The target is a helix-turn-helix protein from Weeksellaceae.

Target sequence: MLVSDTQILKLPQILKDEGRINLIKEFYEDTGIPKAWFSNVKNQEKRGRAFHFTAGQIQVILKVYNIDANWIFGIGTNVYRSGNKRLEKSL

Starting minibinder sequence: MKSKIKIIFELEPVDEDDEDYYAEIIVQIQQGEDNYYIYVQKQRKDGKWVVLVLGQNEKTGEGSYELIAIVDTLEEALEAVFKIVEERFLNQ

Here is the predicted structure of the unmutated complex.
Amino acid sequence: MLVSDTQILKLPQILKDEGRINLIKEFYEDTGIPKAWFSNVKNQEKRGRAFHFTAGQIQVILKVYNIDANWIFGIGTNVYRSGNKRLEKSL
Amino acid sequence: MKSKIKIIFELEPVDEDDEDYYAEIIVQIQQGEDNYYIYVQKQRKDGKWVVLVLGQNEKTGEGSYELIAIVDTLEEALEAVFKIVEERFLNQ
């Protein structure tokens, strides 16, 4: 289980809790990542085969939701790029 | 050397955060050291069954996603699964 796997598995619920999406399925639709891809990543240890989010999928996630790449890779604690914080507060 | 094929059906638990599916069946096909995954999902939006093939290249990390069928019944979905097995794993 990579750090990026852990962070991205949490991200749909974080976005929903913060009102950025209304339904978890919006994440799959907005990014083009199939729900089944999440199932494979989530269960990689149970199923005995490594399965990860690809670099292309990460790039789409970063772009669509303005996510901080440092957070995805476990280096920083801010989920969103700093400019987005001010917009989020004003809404 | 011809490897045995083992097919494993796993009913995945559907919980409250799964707003898209009533049910998901994961069909794992083992052939030698290789594993292939077919996903059979009953969609909430229209009650149809969807059959997907999902893969990832171990060396490059490249992923693949292939929608095989959208059908009305589980029986039709399983027929699509067994066609994949026959075409891709039995007929060599």
């Amino acid at each position: 289980m990579l750090v990026s796997d852990t962070q991205i598995l949490k991200l749909p619920q974080i976005l929903k809790d913060e009102g950025r999406i209304n339904l978890i399925k919006e994440f799959y639709e907005d990014t083009g990542i199939p729900k089944a891809w999440f199932s494979n990543v989530k269960n990689q240890e149970k199923r005995g085969r490594a399965f990860h989010f690809t670099a292309g999928q990460i790039q789409v996630i970063l772009k669509v939701y303005n996510i901080d790449a440092n957070w995805i890779f476990g280096i920083g604690t801010n989920v969103y790029r700093s400019g987005n914080k001010r917009l989020e507060k004003s809404l | 050397m011809k490897s045995k094929i083992k097919i494993i059906f796993e009913l995945e638990p559907v919980d409250e955060d799964d707003e898209d599916y009533y049910a998901e069946i994961i069909v794992q096909i083992q052939q030698g050291e290789d594993n292939y995954y077919i996903y059979v999902q009953k969609q909430r939006k229209d009650g149809k069954w969807v059959v997907l093939v999902l893969g990832q290249n171990e060396k490059t990390g490249e992923g693949s996603y292939e929608l095989i069928a959208i059908v009305d019944t589980l029986e039709e979905a399983l027929e699509a699964v067994f066609k994949i097995v026959e075409e891709r794993f039995l007929n060599q």

Every structure and change in binding described here is a computed prediction, not a measurement.

## Mutant 1: Leu54

The first mutation is leucine 54 to tyrosine. On the binder's fourth strand, Leu54 rests against the target's Ala36 and Trp37. With tyrosine there, the binder is expected to bind much less tightly. No reliable bound arrangement emerges, perhaps because the larger ring does not fit. The starting design remains the incumbent.

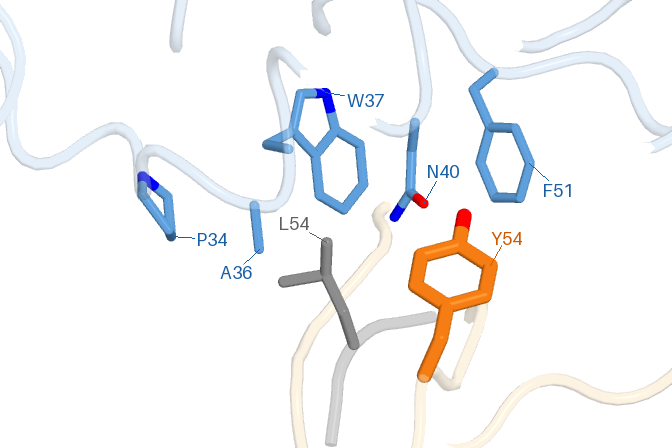
Leucine 54 (gray) to tyrosine (orange), with target residues including Ala36 and Trp37 in blue. Here and below, any dashes link polar atoms that lie close in one sampled model; some don't hold up in repeat predictions, and the text doesn't count them.

## Mutant 2: Asp18

Aspartate 18 to isoleucine replaces a binder loop residue that forms a salt bridge with target Lys35. The predicted effect is a far looser hold. The mutant cannot be placed with confidence; losing the charge or disturbing the loop could be responsible.

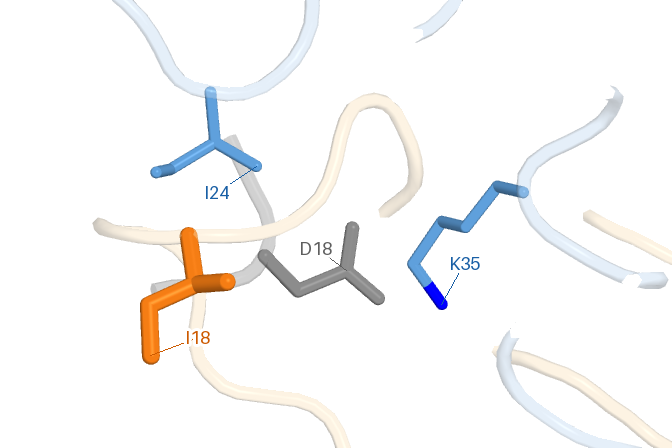
Aspartate 18 to isoleucine, overlaid on the earlier pose, with target Ile24 and Lys35.

## Mutant 3: Tyr37 and Glu58

Tyrosine 37 to histidine comes with glutamate 58 to lysine. Binder Tyr37 lies against target Arg47, while Glu58 pairs with target Arg49. This mutant probably binds far more loosely than the incumbent, and its position is uncertain. Lysine may repel the arginine and histidine may cover less surface, but their effects cannot be separated.

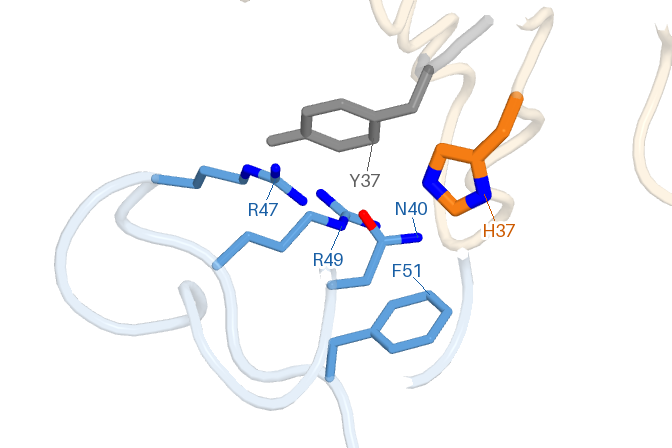
Tyrosine 37 to histidine, with target Asn40, Arg47, Arg49 and Phe51.

## Mutant 4: Gln41

Glutamine 41 to tryptophan enlarges a residue on the binder's third strand that only grazes target Ala36. With this mutation, the binder is expected to bind less tightly. There is no dependable model of the new contacts, though the site may lack room for so large a ring.

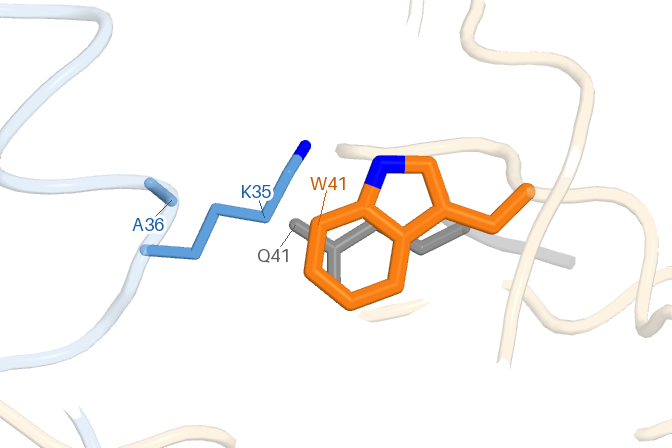
Glutamine 41 to tryptophan, with target Lys35 and Ala36.

## Mutant 5: Asp18

Aspartate 18 to glutamate lengthens the binder's salt-bridge partner for target Lys35 by one carbon. The computed hold becomes much looser, with no clear binding mode. Negative charge alone seems insufficient here, so aspartate's short reach or its influence on loop shape may matter.

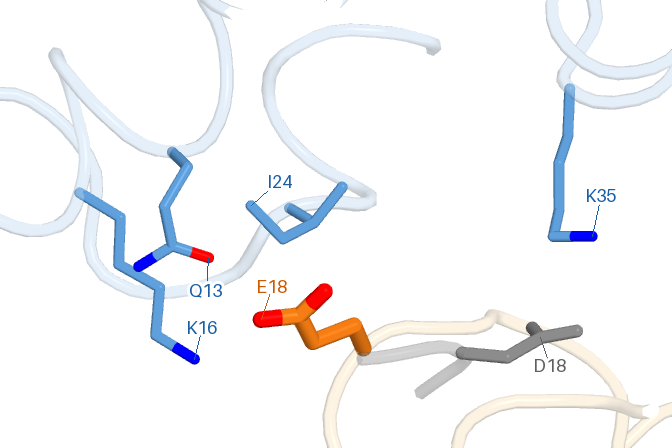
Aspartate 18 to glutamate, overlaid on the earlier pose, with target residues including Lys16 and Lys35.

## Mutant 6: Gln30

Glutamine 30 to glutamate alters a residue on the binder's second strand that has no consistent contact with the target. Binding is predicted to be far tighter than the incumbent's.

Glu30 lies along target Arg49 and forms a salt bridge with it, while binder Gln56 gains packing against target His52. The likely advantage is a complementary charge added with almost no change in shape. This mutant becomes the incumbent.

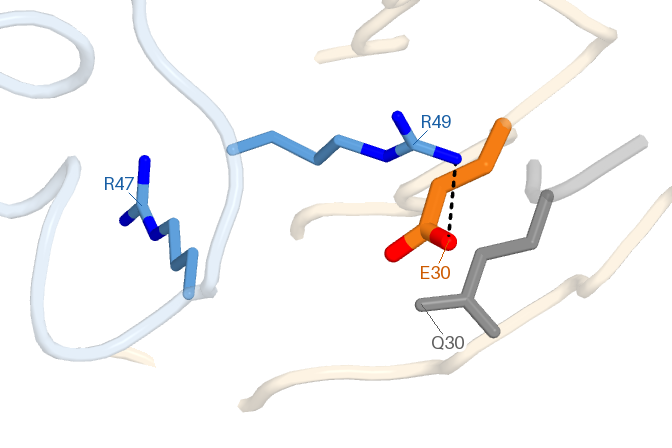
Glutamine 30 to glutamate, with the old binder overlaid on the new pose beside target Arg47 and Arg49.

## Mutant 7: Gly61

Glycine 61 to leucine adds a side chain on the binder's fifth strand, where the glycine just brushes target Thr54. With leucine, the binder is expected to bind less tightly. Leu61 does reach target His52, so the contacts do not explain the loss. The backbone may need glycine's flexibility.

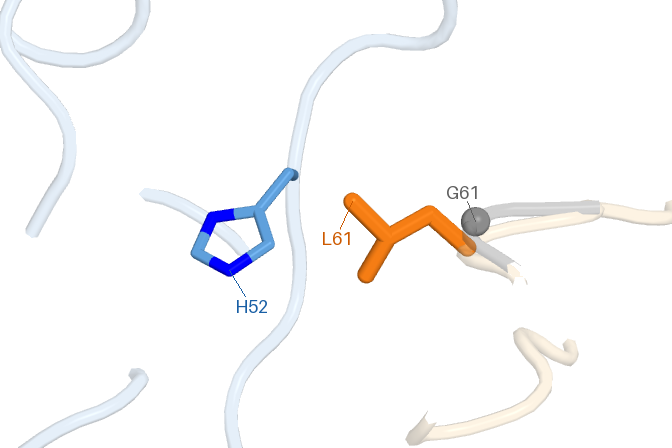
Glycine 61 to leucine, with target His52.

## Mutant 8: Glu30

Glutamate 30 to arginine reverses the charge of a binder residue that rests on and pairs with target Arg49. The modelled effect is a looser hold. Arg30 still touches that arginine, but the salt bridge is gone, suggesting that charge accounts for much of glutamate's value.

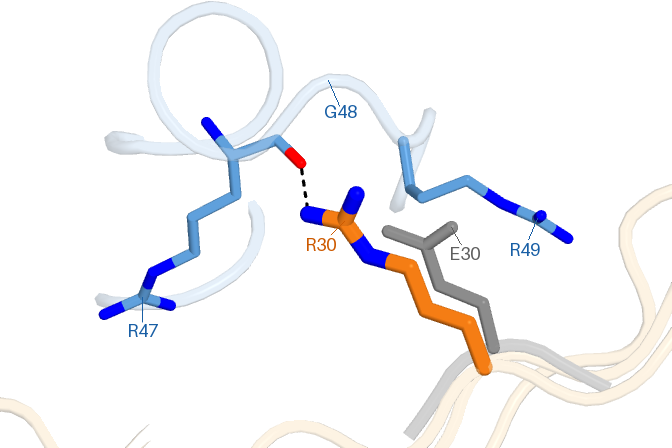
Glutamate 30 to arginine, with target Arg47, Gly48 and Arg49.

## Mutant 9: Asp18

Aspartate 18 to isoleucine returns, now in the binder carrying Glu30, and again removes a salt bridge to target Lys35. Predicted binding is far weaker than the incumbent's, and no convincing complex forms. The added salt bridge at position 30 apparently cannot compensate.

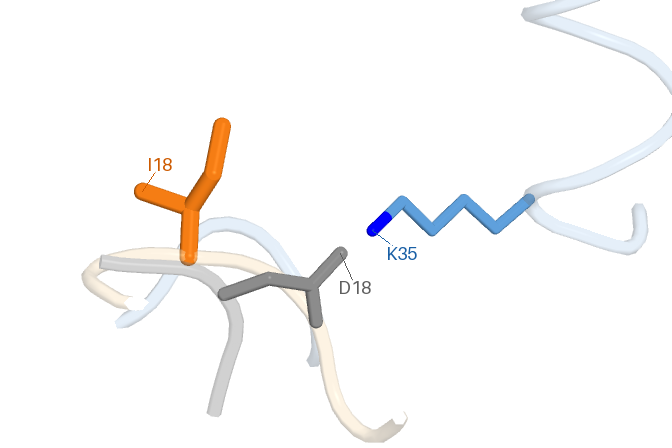
Aspartate 18 to isoleucine, overlaid on the earlier pose, with target Lys35.

## Mutant 10: Glu30 and Gly63

Glutamate 30 to tyrosine is combined with glycine 63 to tyrosine. Binder Glu30 pairs with target Arg49, and Gly63 lightly touches target Trp37 and Thr54. With both mutations, the binder is expected to bind much less tightly. Its placement is unresolved, and the cause could be the lost charge, crowding at position 63, or both.

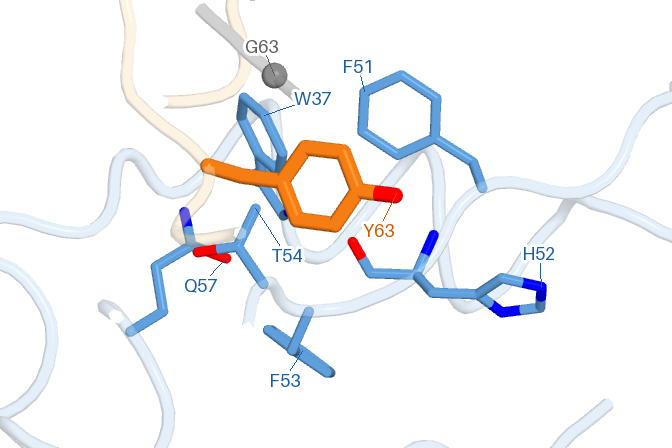
Glycine 63 to tyrosine, overlaid on the earlier pose, with target residues including Trp37 and Thr54.

## Mutant 11: Tyr37

Tyrosine 37 to phenylalanine removes just a hydroxyl from a binder ring that now sits against target Asn40, Arg47 and Phe51. The predicted hold is far looser. Phe37 keeps target Arg47 and meets Arg49, but loses Asn40 and Phe51. The hydroxyl may help seat the ring on this partly polar surface.

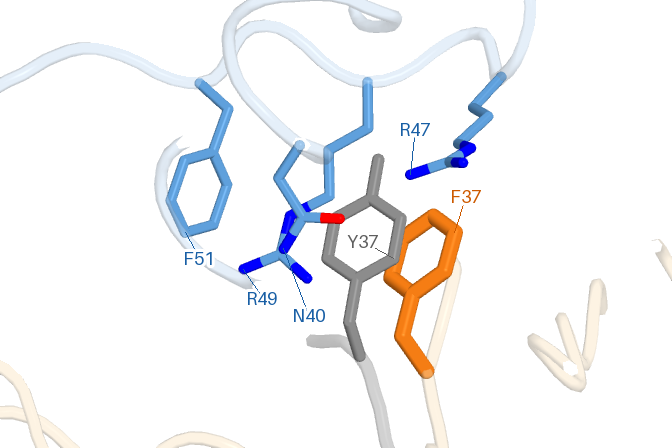
Tyrosine 37 to phenylalanine, with target Asn40, Arg47, Arg49 and Phe51.

## Mutant 12: Gly55

Glycine 55 to valine puts a branched side chain on the binder's fourth strand, where the glycine skims target Trp37 and Phe51. The prediction is much weaker binding than the incumbent's, with no trustworthy pose. Valine may prevent a close approach or distort the strand.

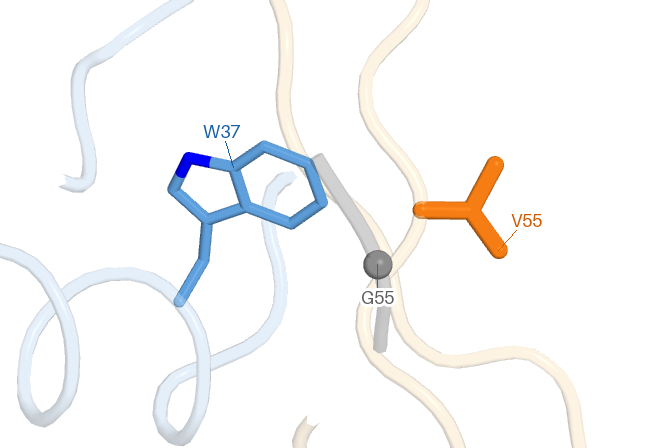
Glycine 55 to valine, overlaid on the earlier pose, with target Trp37.

## Mutant 13: Asn35

Asparagine 35 to valine changes the binder's third strand, where Asn35 touches target Arg49 and hydrogen-bonds to the backbone of target Ala50. With valine, the binder is expected to bind more tightly.

Val35 gives up that hydrogen bond but nestles against both Arg49 and Phe51 of the target. Binder Glu33 also gains a backbone hydrogen bond with target Arg49. Valine suits strands and offers the aromatic ring a nonpolar neighbor, which plausibly outweighs the lost bond. The new incumbent carries Glu30 and Val35.

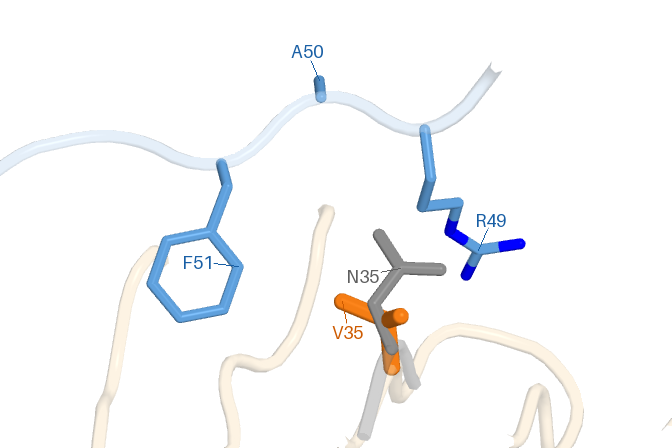
Asparagine 35 to valine, with target Arg49, Ala50 and Phe51.

## Mutant 14: Asp18

Aspartate 18 to threonine keeps this binder residue small and polar; in the incumbent, the aspartate leans against target Lys35. The computed effect is a much looser hold, without a well-defined complex. Since isoleucine and glutamate also fare poorly, the loop may need aspartate's particular combination of shape and charge.

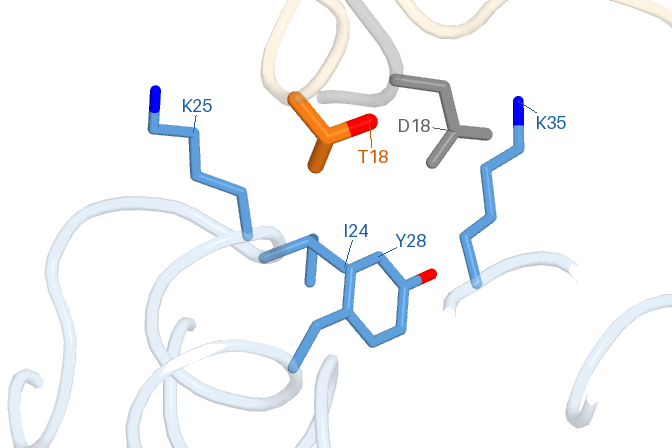
Aspartate 18 to threonine, with target Ile24, Lys25, Tyr28 and Lys35.

## Mutant 15: Asp34 and Tyr65

Aspartate 34 to asparagine accompanies tyrosine 65 to histidine. Binder Asp34 hardly reaches target Arg49, while Tyr65 rests on target Pro34. The pair is predicted to bind more tightly than the incumbent.

Asn34 remains peripheral, but His65 touches target Trp37 as well as Pro34. Elsewhere, binder Asp20 loses a salt bridge with target Lys25, and Glu33 loses its backbone hydrogen bond with target Arg49. The smaller ring may fit better, although neither mutation is tested alone. Both pass into the incumbent.

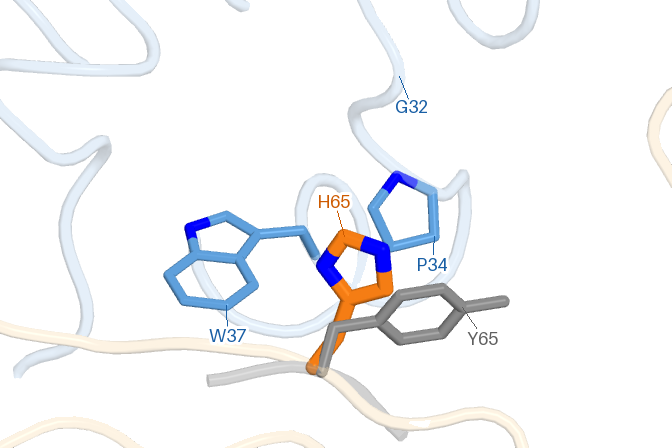
Tyrosine 65 to histidine, with target Gly32, Pro34 and Trp37.

## Mutant 16: Tyr37 and Leu54

Tyrosine 37 to threonine is paired with leucine 54 to histidine. Binder Tyr37 contacts target Asn40, Arg47 and Phe51, and Leu54 covers target Ala36 and Trp37. With these mutations, the binder is expected to bind far less tightly. It finds no reliable docking position, possibly because of the missing tyrosine ring, the added polarity at a nonpolar patch, or both.

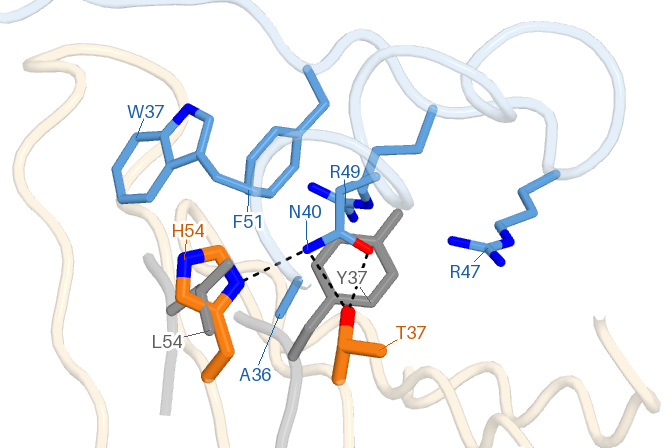
Leucine 54 to histidine and tyrosine 37 to threonine, with target residues including Trp37, Arg47 and Phe51.

## What the target wants

The best design is mutant 15, predicted to bind far more tightly than the start. It carries glutamine 30 to glutamate, aspartate 34 to asparagine, asparagine 35 to valine and tyrosine 65 to histidine.

Final sequence: MKSKIKIIFELEPVDEDDEDYYAEIIVQIEQGENVYYIYVQKQRKDGKWVVLVLGQNEKTGEGSHELIAIVDTLEEALEAVFKIVEERFLNQ

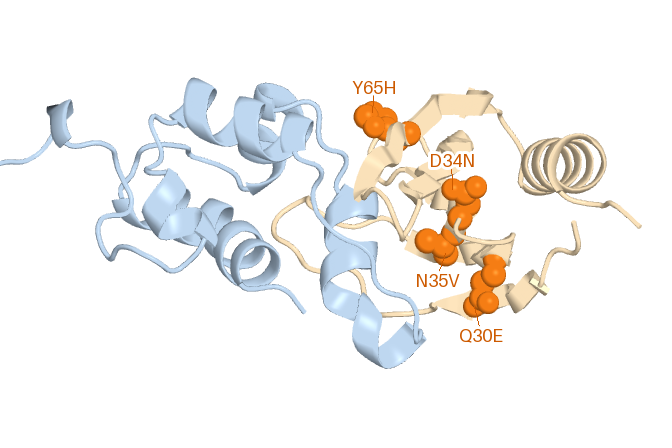
The final complex, with the target pale blue, the binder pale orange and the mutated side chains as orange spheres.

The predictions favor acidic side chains facing the target's arginines: binder Glu30 and Glu58 pair with Arg49, and binder Glu10 with Arg47. They also favor moderately sized side chains on the target's nonpolar surface, with binder Val35 on Phe51, Leu54 on Ala36 and Trp37, Leu52 on Pro34, and His65 on Pro34 and Trp37.

Where the surface is partly polar, the modelled interface uses tyrosines and glutamines. Binder Tyr37 spans target Asn40, Arg47 and Phe51, and appears to need its hydroxyl. Binder Tyr39 hydrogen-bonds to target Ala36, Ser39, Asn40 and Arg47, while binder Gln28 and Gln56 bond to the target backbone at Arg47 and His52, respectively. These last three positions are untested by mutation.

The predictions argue against a positive charge at binder position 30, large rings at 41 and 54, and bulky replacements for Gly55 and Gly61. They also favor keeping binder Asp18, even though it is not among the final design's main contacts.